Designing a minibinder for ribosomal protein bS6

The target is small ribosomal subunit protein bS6 from Mycolicibacterium smegmatis: MVILDPTLDERTVAPSLETFLNVIRKDGGTVDKVDIWGRRRLAYEIAKHAEGIYAVIDVKAEPATVSELDRQLNLNESVLRTKVLRTDKH

The starting binder has 68 residues: SEEFMVYFFGDENNAVLIEYEEGEDEGLYDVRMYFVFLPKDIELDDETLDAILEILEEMREEYEAENQ

Modelled complex:
Amino acid sequence: MVILDPTLDERTVAPSLETFLNVIRKDGGTVDKVDIWGRRRLAYEIAKHAEGIYAVIDVKAEPATVSELDRQLNLNESVLRTKVLRTDKH
Amino acid sequence: SEEFMVYFFGDENNAVLIEYEEGEDEGLYDVRMYFVFLPKDIELDDETLDAILEILEEMREEYEAENQ
Repeated sequence: MVILDPTLDERTVAPSLETFLNVIRKDGGTVDKVDIWGRRRLAYEIAKHAEGIYAVIDVKAEPATVSELDRQLNLNESVLRTKVLRTDKH
Repeated sequence: SEEFMVYFFGDENNAVLIEYEEGEDEGLYDVRMYFVFLPKDIELDDETLDAILEILEEMREEYEAENQ
């Protein structure tokens, strides 16, 4: 018998995402798609957990809105770490 | 090369990878955000944060391969 983790419930994840999206909407961005995949197997185990909830969100926004989102996230006290990733094209 | 911004949220045990590019509409960016939400009993040390980053990168690669 597997004990269910209530923090891995699609119904509780959606409200958290909505709060995040309201920052974008307040600054004039448009949310085109919200795709919550539900409970899925992770590509890698994390601390012996093999499942997480994936979501993909598509937005159209002006450059100023993107900069404001980045600014607000960099000031957020709940953000533990920020990283810029670069990918090289072949 | 492309840039992605990654943010880790300690109080909700989730992370987001954000990519953006200039869209078809003049003056607008297409922004795509990849979220992963994890159980709260996971401790978010540096090794775990690195693993989460790899998960987001793999999620992005799989999503683009299936939706392109």

At the site, the binder's second strand pairs through backbone hydrogen bonds with the target strand from I53 to A61. The binder's N-terminal segment follows target S78 to T87, and its second helix covers target W37, Y44 and Y54. All structures and outcomes here are predictions, with no experiment behind them. Each round mutates the baseline, the best binder so far, and mutation positions always refer to the binder.

Gain, loss or no change from E to W at position 2, V to A at 6, Y to M at 34 and L to M at 38? A predicted loss, so the baseline stays. Binder W2 reaches target K89 but gives up a backbone hydrogen bond to T87. In the second strand, binder L38 rests against target L42 and I46, whereas M38 only grazes I46. Positions 6 and 34 keep their contacts, so the lost bond and thinner hydrophobic packing are plausible causes.

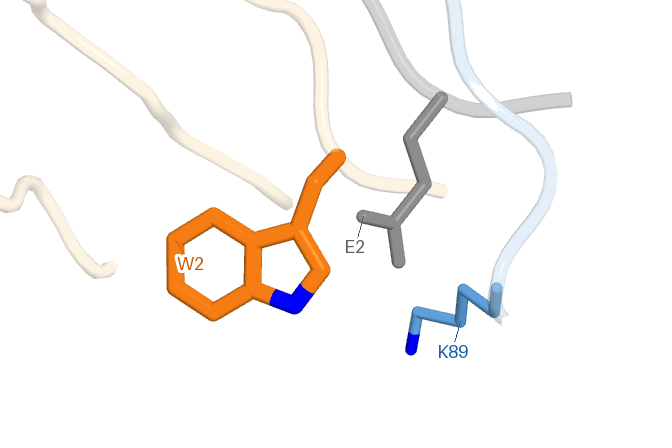
E to W at position 2 near target K89, with the old binder laid onto the new pose, the old side chain gray, the new one orange and target residues blue. Only one of the repeated predictions is pictured each time, with dashes for its possible hydrogen bonds; only those that persist from model to model count as bonds in the text.

Do S to M at position 1, E to H at 2, V to W at 31 and F to M at 37 improve recognition of the target? No, predicted recognition worsens, and the mutations are dropped. Binder W31 reaches beyond target V59 to residues including I24, V66 and L69, but binder M37 loses target V13 and L17 while finding L8 and A14. Binder F35 also leaves target F20 and I57. Added contact at one end of the strand may not repay disturbed aromatic packing at the other.

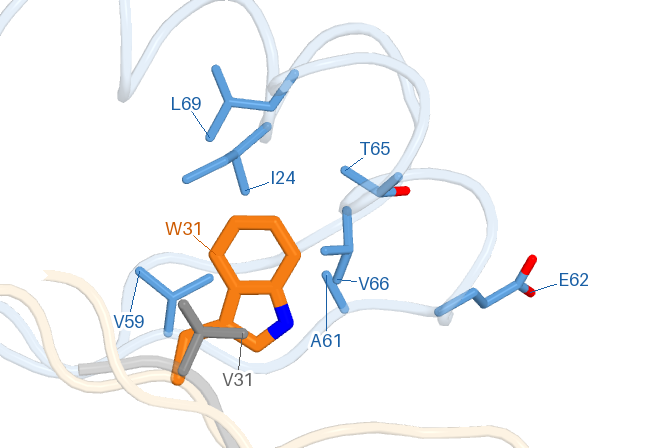
V to W at position 31, with target I24, V59, V66 and L69.

Should I worry that S to G at position 1, F to Y at 4, Y to F at 29 and V to P at 31 might wreck binding? Yes, binding is predicted to worsen greatly, and the baseline stands. No reliable pose emerges, so the new contacts are unknown. Binder V31 pairs its backbone with target V59, and proline lacks the amide hydrogen that strand pairing uses. That makes it the leading suspect, though it is not tested alone.

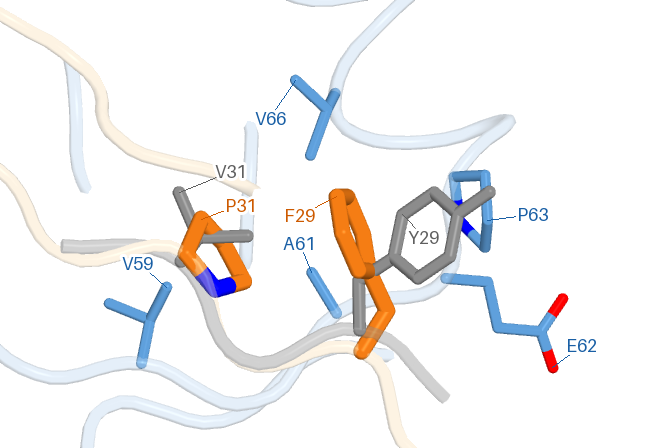
Y to F at position 29 and V to P at 31, with target V59, A61, P63 and V66.

Is the variant with F to W at position 4, L to D at 38, I to H at 42 and E to S at 54 a gain or a loss? A large predicted loss, and it is discarded. Binder L38 and I42 together cover target L42, I46, A47 and H49, and their replacements abandon that patch. Binder S54 leaves target Y44, and binder W4 keeps only its backbone bond to target L85. Polar side chains probably suit the largely hydrophobic patch poorly.

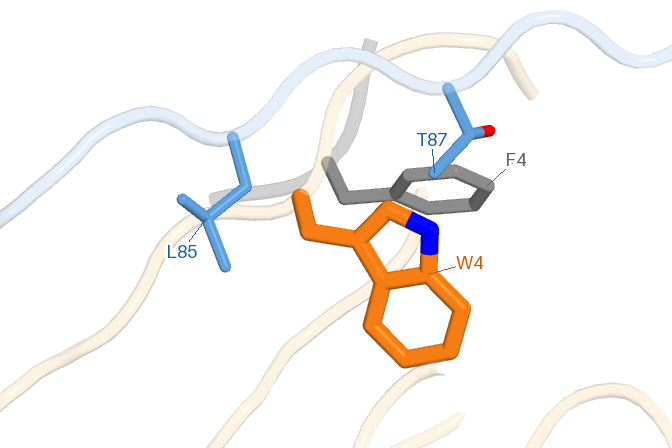
F to W at position 4, with target L85 and T87.

Do V to T at position 6, L to R at 44 and I to E at 55 reduce the binder's hold on the target? No, the predicted hold becomes firmer, and all three enter the baseline. In the second helix, binder E55 still lies against target L42 and Y54, and adds hydrogen bonds to Y54 and the A43 backbone that an isoleucine side chain cannot make. Binder R44 keeps the contact with target L80, while binder T6 loses the backbone bond to target K83. The pose also shifts, so that the binder's first strand now runs along the target stretch previously held by the N-terminal segment. Either the new polar bonds or this rearrangement could explain the gain.

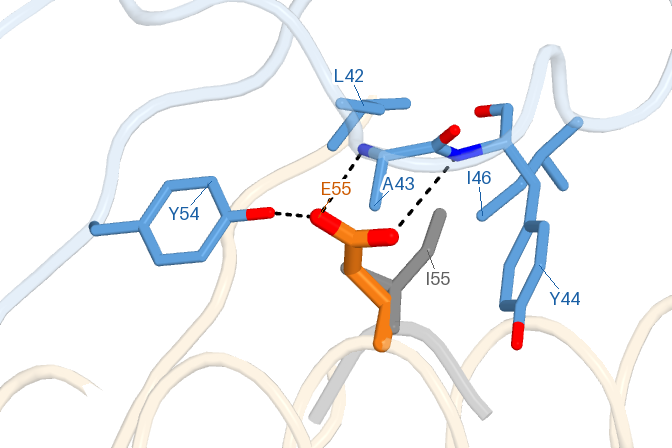
I to E at position 55, with target L42, A43, Y44, I46 and Y54.

Are I to V at position 18, E to Q at 19, M to L at 33 and Y to G at 63 harmful or helpful to the complex? Very harmful, by prediction, so none is kept. Binder I18 touches target L73 and V84 and pairs with the K83 and L85 backbone, all of which V18 loses as the pose moves. Binder L33 no longer reaches target L69. Glycine cannot replace binder Y63, which lies on target W37 and V56 and hydrogen bonds to K33 and D35. Several anchors seem to weaken together.

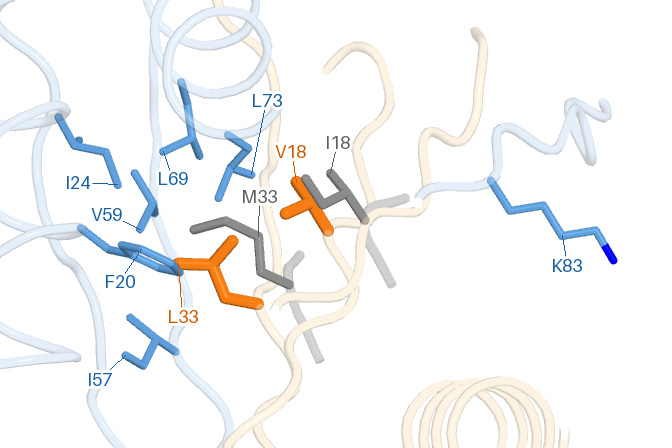
M to L at position 33 and I to V at 18, with target I57, L69, L73 and K83.

Gain, loss or no change from E to D at position 21, L to M at 53, M to Y at 59 and Y to N at 63? A computed loss, leaving the baseline in place. The shorter binder D21 lets go of target T87 and D88. Neither binder Y59 nor N63 retains the contact with target W37, and N63 also loses the tyrosine's hydrogen bonds. Binder M53 spreads onto target R81 and T82, apparently too little to compensate.

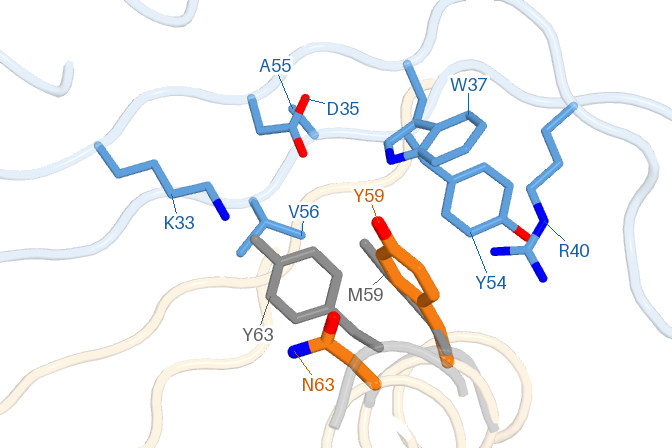
M to Y at position 59 and Y to N at 63, with target K33, D35, W37, Y54 and V56.

Do R to N at position 32, Y to F at 34 and E to K at 58 confer improved recognition? No, modelled recognition is about the same, and the baseline is retained. Binder N32 replaces a salt bridge to target D58 with a hydrogen bond. Binder F34 meets target V56 as tyrosine does, suggesting that the hydroxyl is dispensable. Binder position 58 has no lasting target contact with either charge.

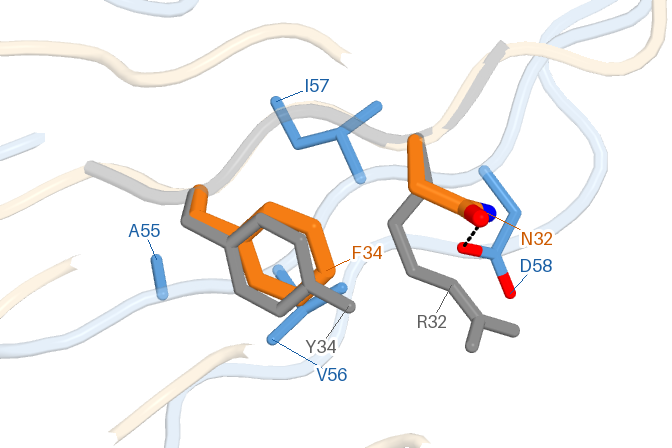
R to N at position 32 and Y to F at 34, with target V56 and D58.

Is there reason to fear for binding with G to L at position 10, D to S at 11, Y to V at 29 and D to Y at 30? Yes, it is predicted to worsen, and the set is dropped. Binder V29 keeps its backbone bond to target A61 but loses the tyrosine's reach to R86. Binder L10 and S11 find the target loop around L80, and binder Y30 finds target D58. However, the pose shifts and binder residues 12 to 14 lose contacts with target S78 and L80, which may outweigh those additions.

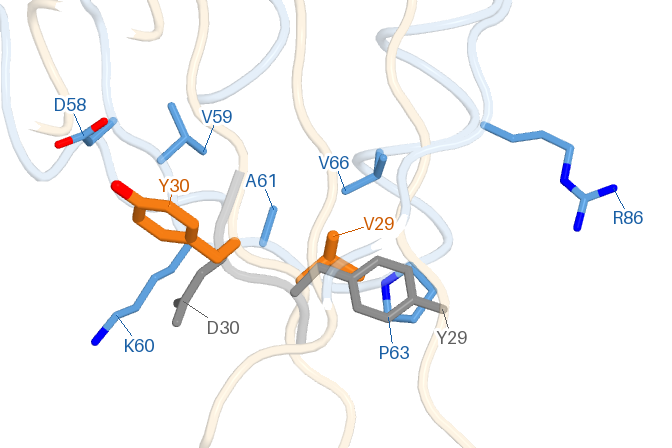
Y to V at position 29 and D to Y at 30, with target D58, A61, P63, V66 and R86.

Would you call F to T at position 9, N to M at 13, D to Q at 30 and F to Y at 35 a gain or a loss? Seemingly neither, as the prediction is a wash and the baseline stays. Binder Y35 preserves the ring's contacts with target L17, F20 and I57. Binder T9 loses a backbone hydrogen bond to target S78, while binder M13 gains contact with that serine, so these small changes may cancel.

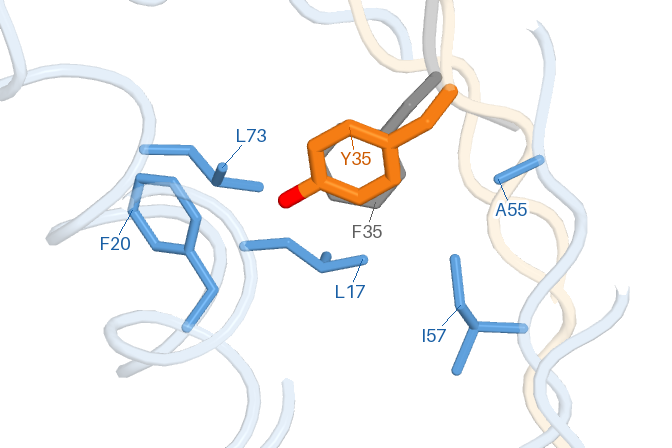
F to Y at position 35, with target L17, F20, A55, I57 and L73.

Do E to G at position 12, L to I at 28, D to E at 46 and L to T at 49 loosen the hold on the target? No, the predicted hold is essentially unaffected, and nothing is carried forward. Binder G12 loses target S78, binder T49 leaves target L80 and R81, and binder I28 trades target A61 and E62 for K60. In the shifted pose, binder Y7 returns to target D70 and L73, perhaps offsetting the losses.

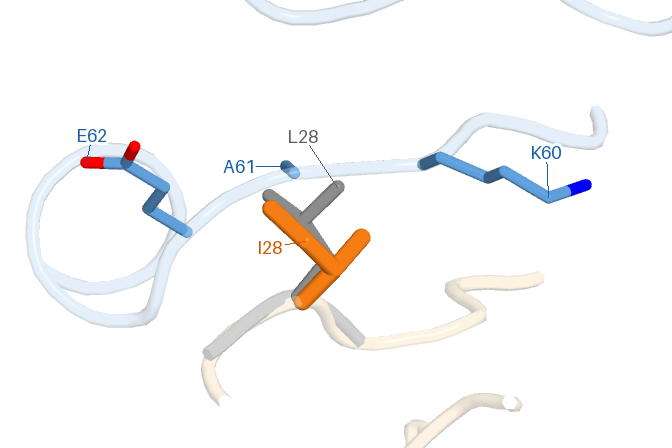
L to I at position 28, with target K60, A61 and E62.

Are F to Y at position 35, L to A at 49 and Y to K at 63 helpful or harmful? Harmful in the model, so the baseline holds. Binder K63 forms a salt bridge with target D35 and still touches W37, but loses V56 and brings its positive charge close to target K33. Binder A49 loses target L80, and the pose moves. Binder Y35 keeps its contacts, and both it and a change at 49 appear in neutral rounds, so suspicion falls mainly on position 63.

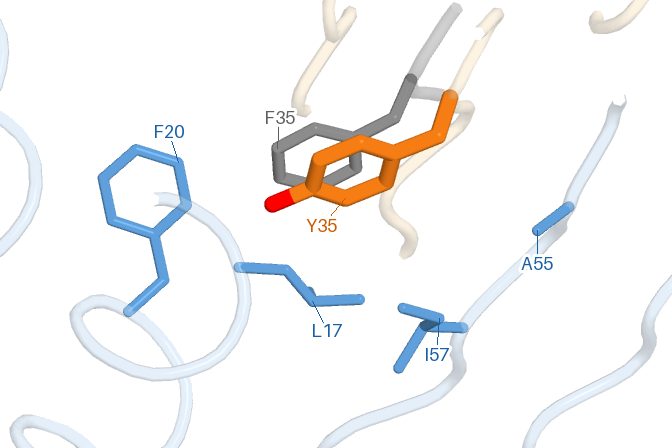
F to Y at position 35, with target L17, F20, A55 and I57.

Gain, loss or no change from F to Y at position 9, N to I at 14, I to M at 18 and E to Q at 19? A predicted gain, and all four join the baseline. In the first strand, binder M18 keeps the backbone pairing and the contacts with target L73 and V84, while extending to L69 and D70 on the target helix. Its longer, flexible side chain may fill this space better, though no variant isolates it. Binder I14 keeps its backbone bonds to target S78 and L80, binder Q19 stays on target T87, and binder Y9 loses a backbone bond to target S78.

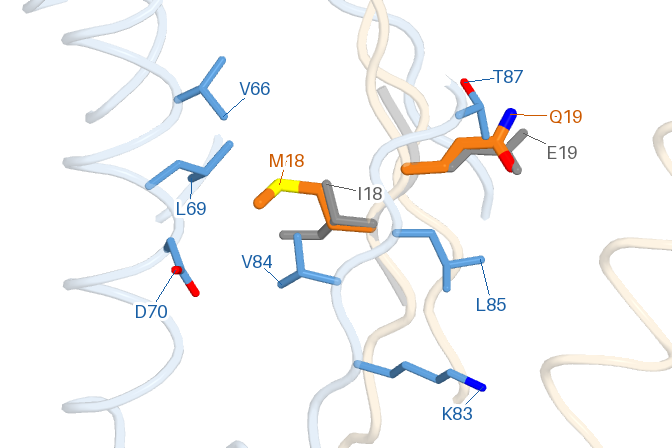
I to M at position 18 and E to Q at 19, with target L69, D70, V84 and T87.

Is recognition improved by E to Q at position 2, F to R at 4, M to Q at 33 and F to Y at 37? No, predicted recognition worsens sharply, and the baseline is unchanged. Binder Q33 keeps its strand pairing but loses target L69 and L73, and binder R4 leaves target I53. Binder Y37 exchanges packing against target A14 and I53 for V13 and S16. The likely cost is placing more polar groups where hydrophobic side chains meet.

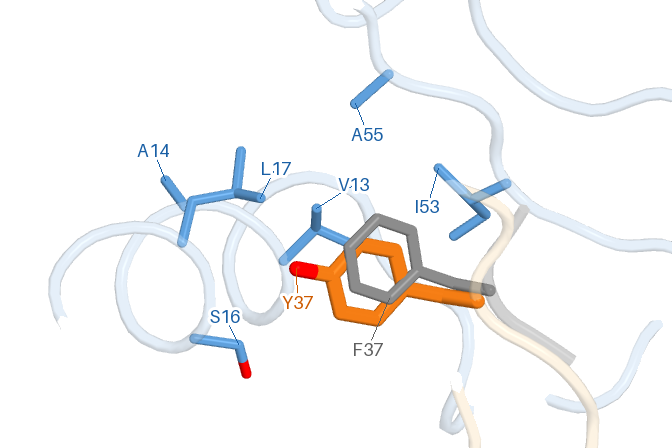
F to Y at position 37, with target V13, A14, S16, L17 and I53.

Should I be concerned about Y to V at position 29, D to E at 46, I to L at 52 and R to F at 60? Yes, predicted binding is far worse, and the variant is set aside. Binder V29 retains its backbone bond but loses the ring's contacts with target P63, V66 and R86. Binder E46 and L52 preserve their contacts with target R81 and I46 respectively, and position 60 has little contact to lose. Both rounds with valine at 29 fare worse, which suggests that the large ring matters.

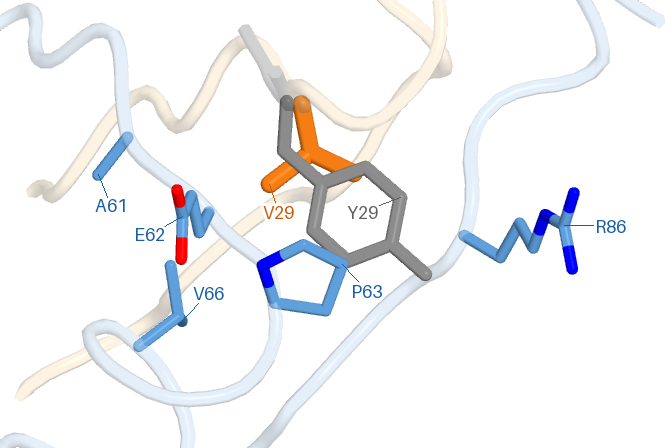
Y to V at position 29, with target A61, P63, V66 and R86.

Is the variant with F to M at position 4, Y to F at 34 and V to L at 36 a gain or a loss? Neither, by prediction, so the baseline remains. Binder M4 moves from target I53 to L8, binder F34 again keeps target V56, and binder L36 adds target L42. Salt bridges from binder D46 and D50 to target R81 disappear, possibly balancing the added packing.

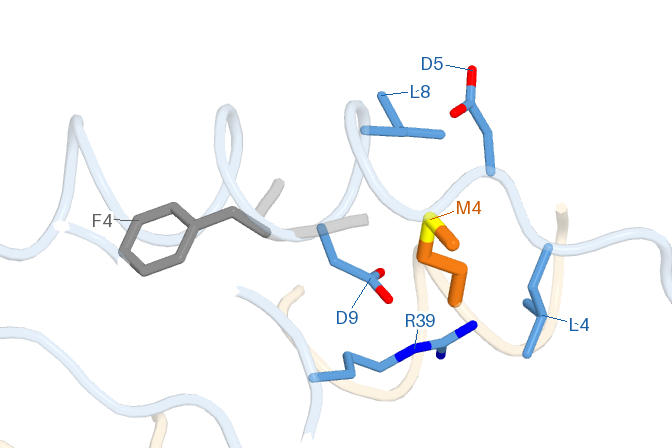
F to M at position 4, with the old binder laid onto the new pose and target L4, D5, L8, D9 and R39 shown.

The best design carries the mutations of rounds 5 and 13, giving binder T6, Y9, I14, M18, Q19, R44 and E55. It ranks above the start and has a confidently predicted interface.

Its sequence is: SEEFMTYFYGDENIAVLMQYEEGEDEGLYDVRMYFVFLPKDIERDDETLDAILEELEEMREEYEAENQ

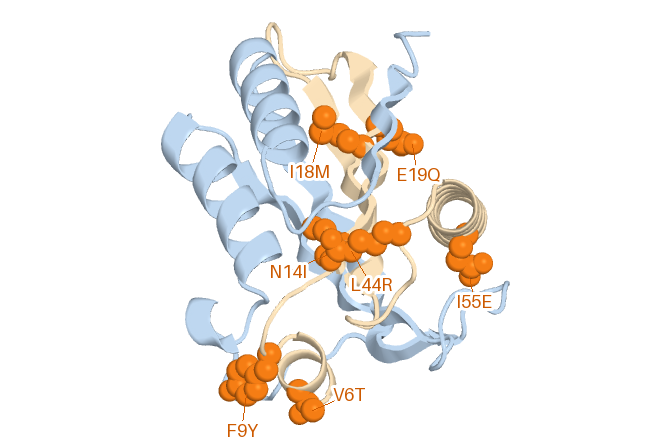
The whole final complex, with the target pale blue, the binder pale orange and side chains that differ from the start as orange spheres.

The predictions favor a binder that pairs with two target strand edges: binder 14 to 20 along target S78 to T87, and binder 29 to 37 along target A61 to I53. Hydrophobic side chains reinforce this pairing, with methionines at 18 and 33 against target L69 and L73, tyrosine at 29 against target P63 and V66, aromatic rings at 35 and 37 against target L17, and aliphatic residues at 38 and 42 against target L42 and I46. On the second helix, they favor glutamate at 55, bonded to target Y54, and tyrosine at 63, which combines packing on target W37 with hydrogen bonds to K33 and D35.

Since mutations come in groups, each preference is an inference. The predictions tolerate phenylalanine at 34 and some variation at 32 and 58. They disfavor proline or tryptophan at 31, valine at 29, polar residues at 33, 38 and 42, and glycine, asparagine or lysine at 63.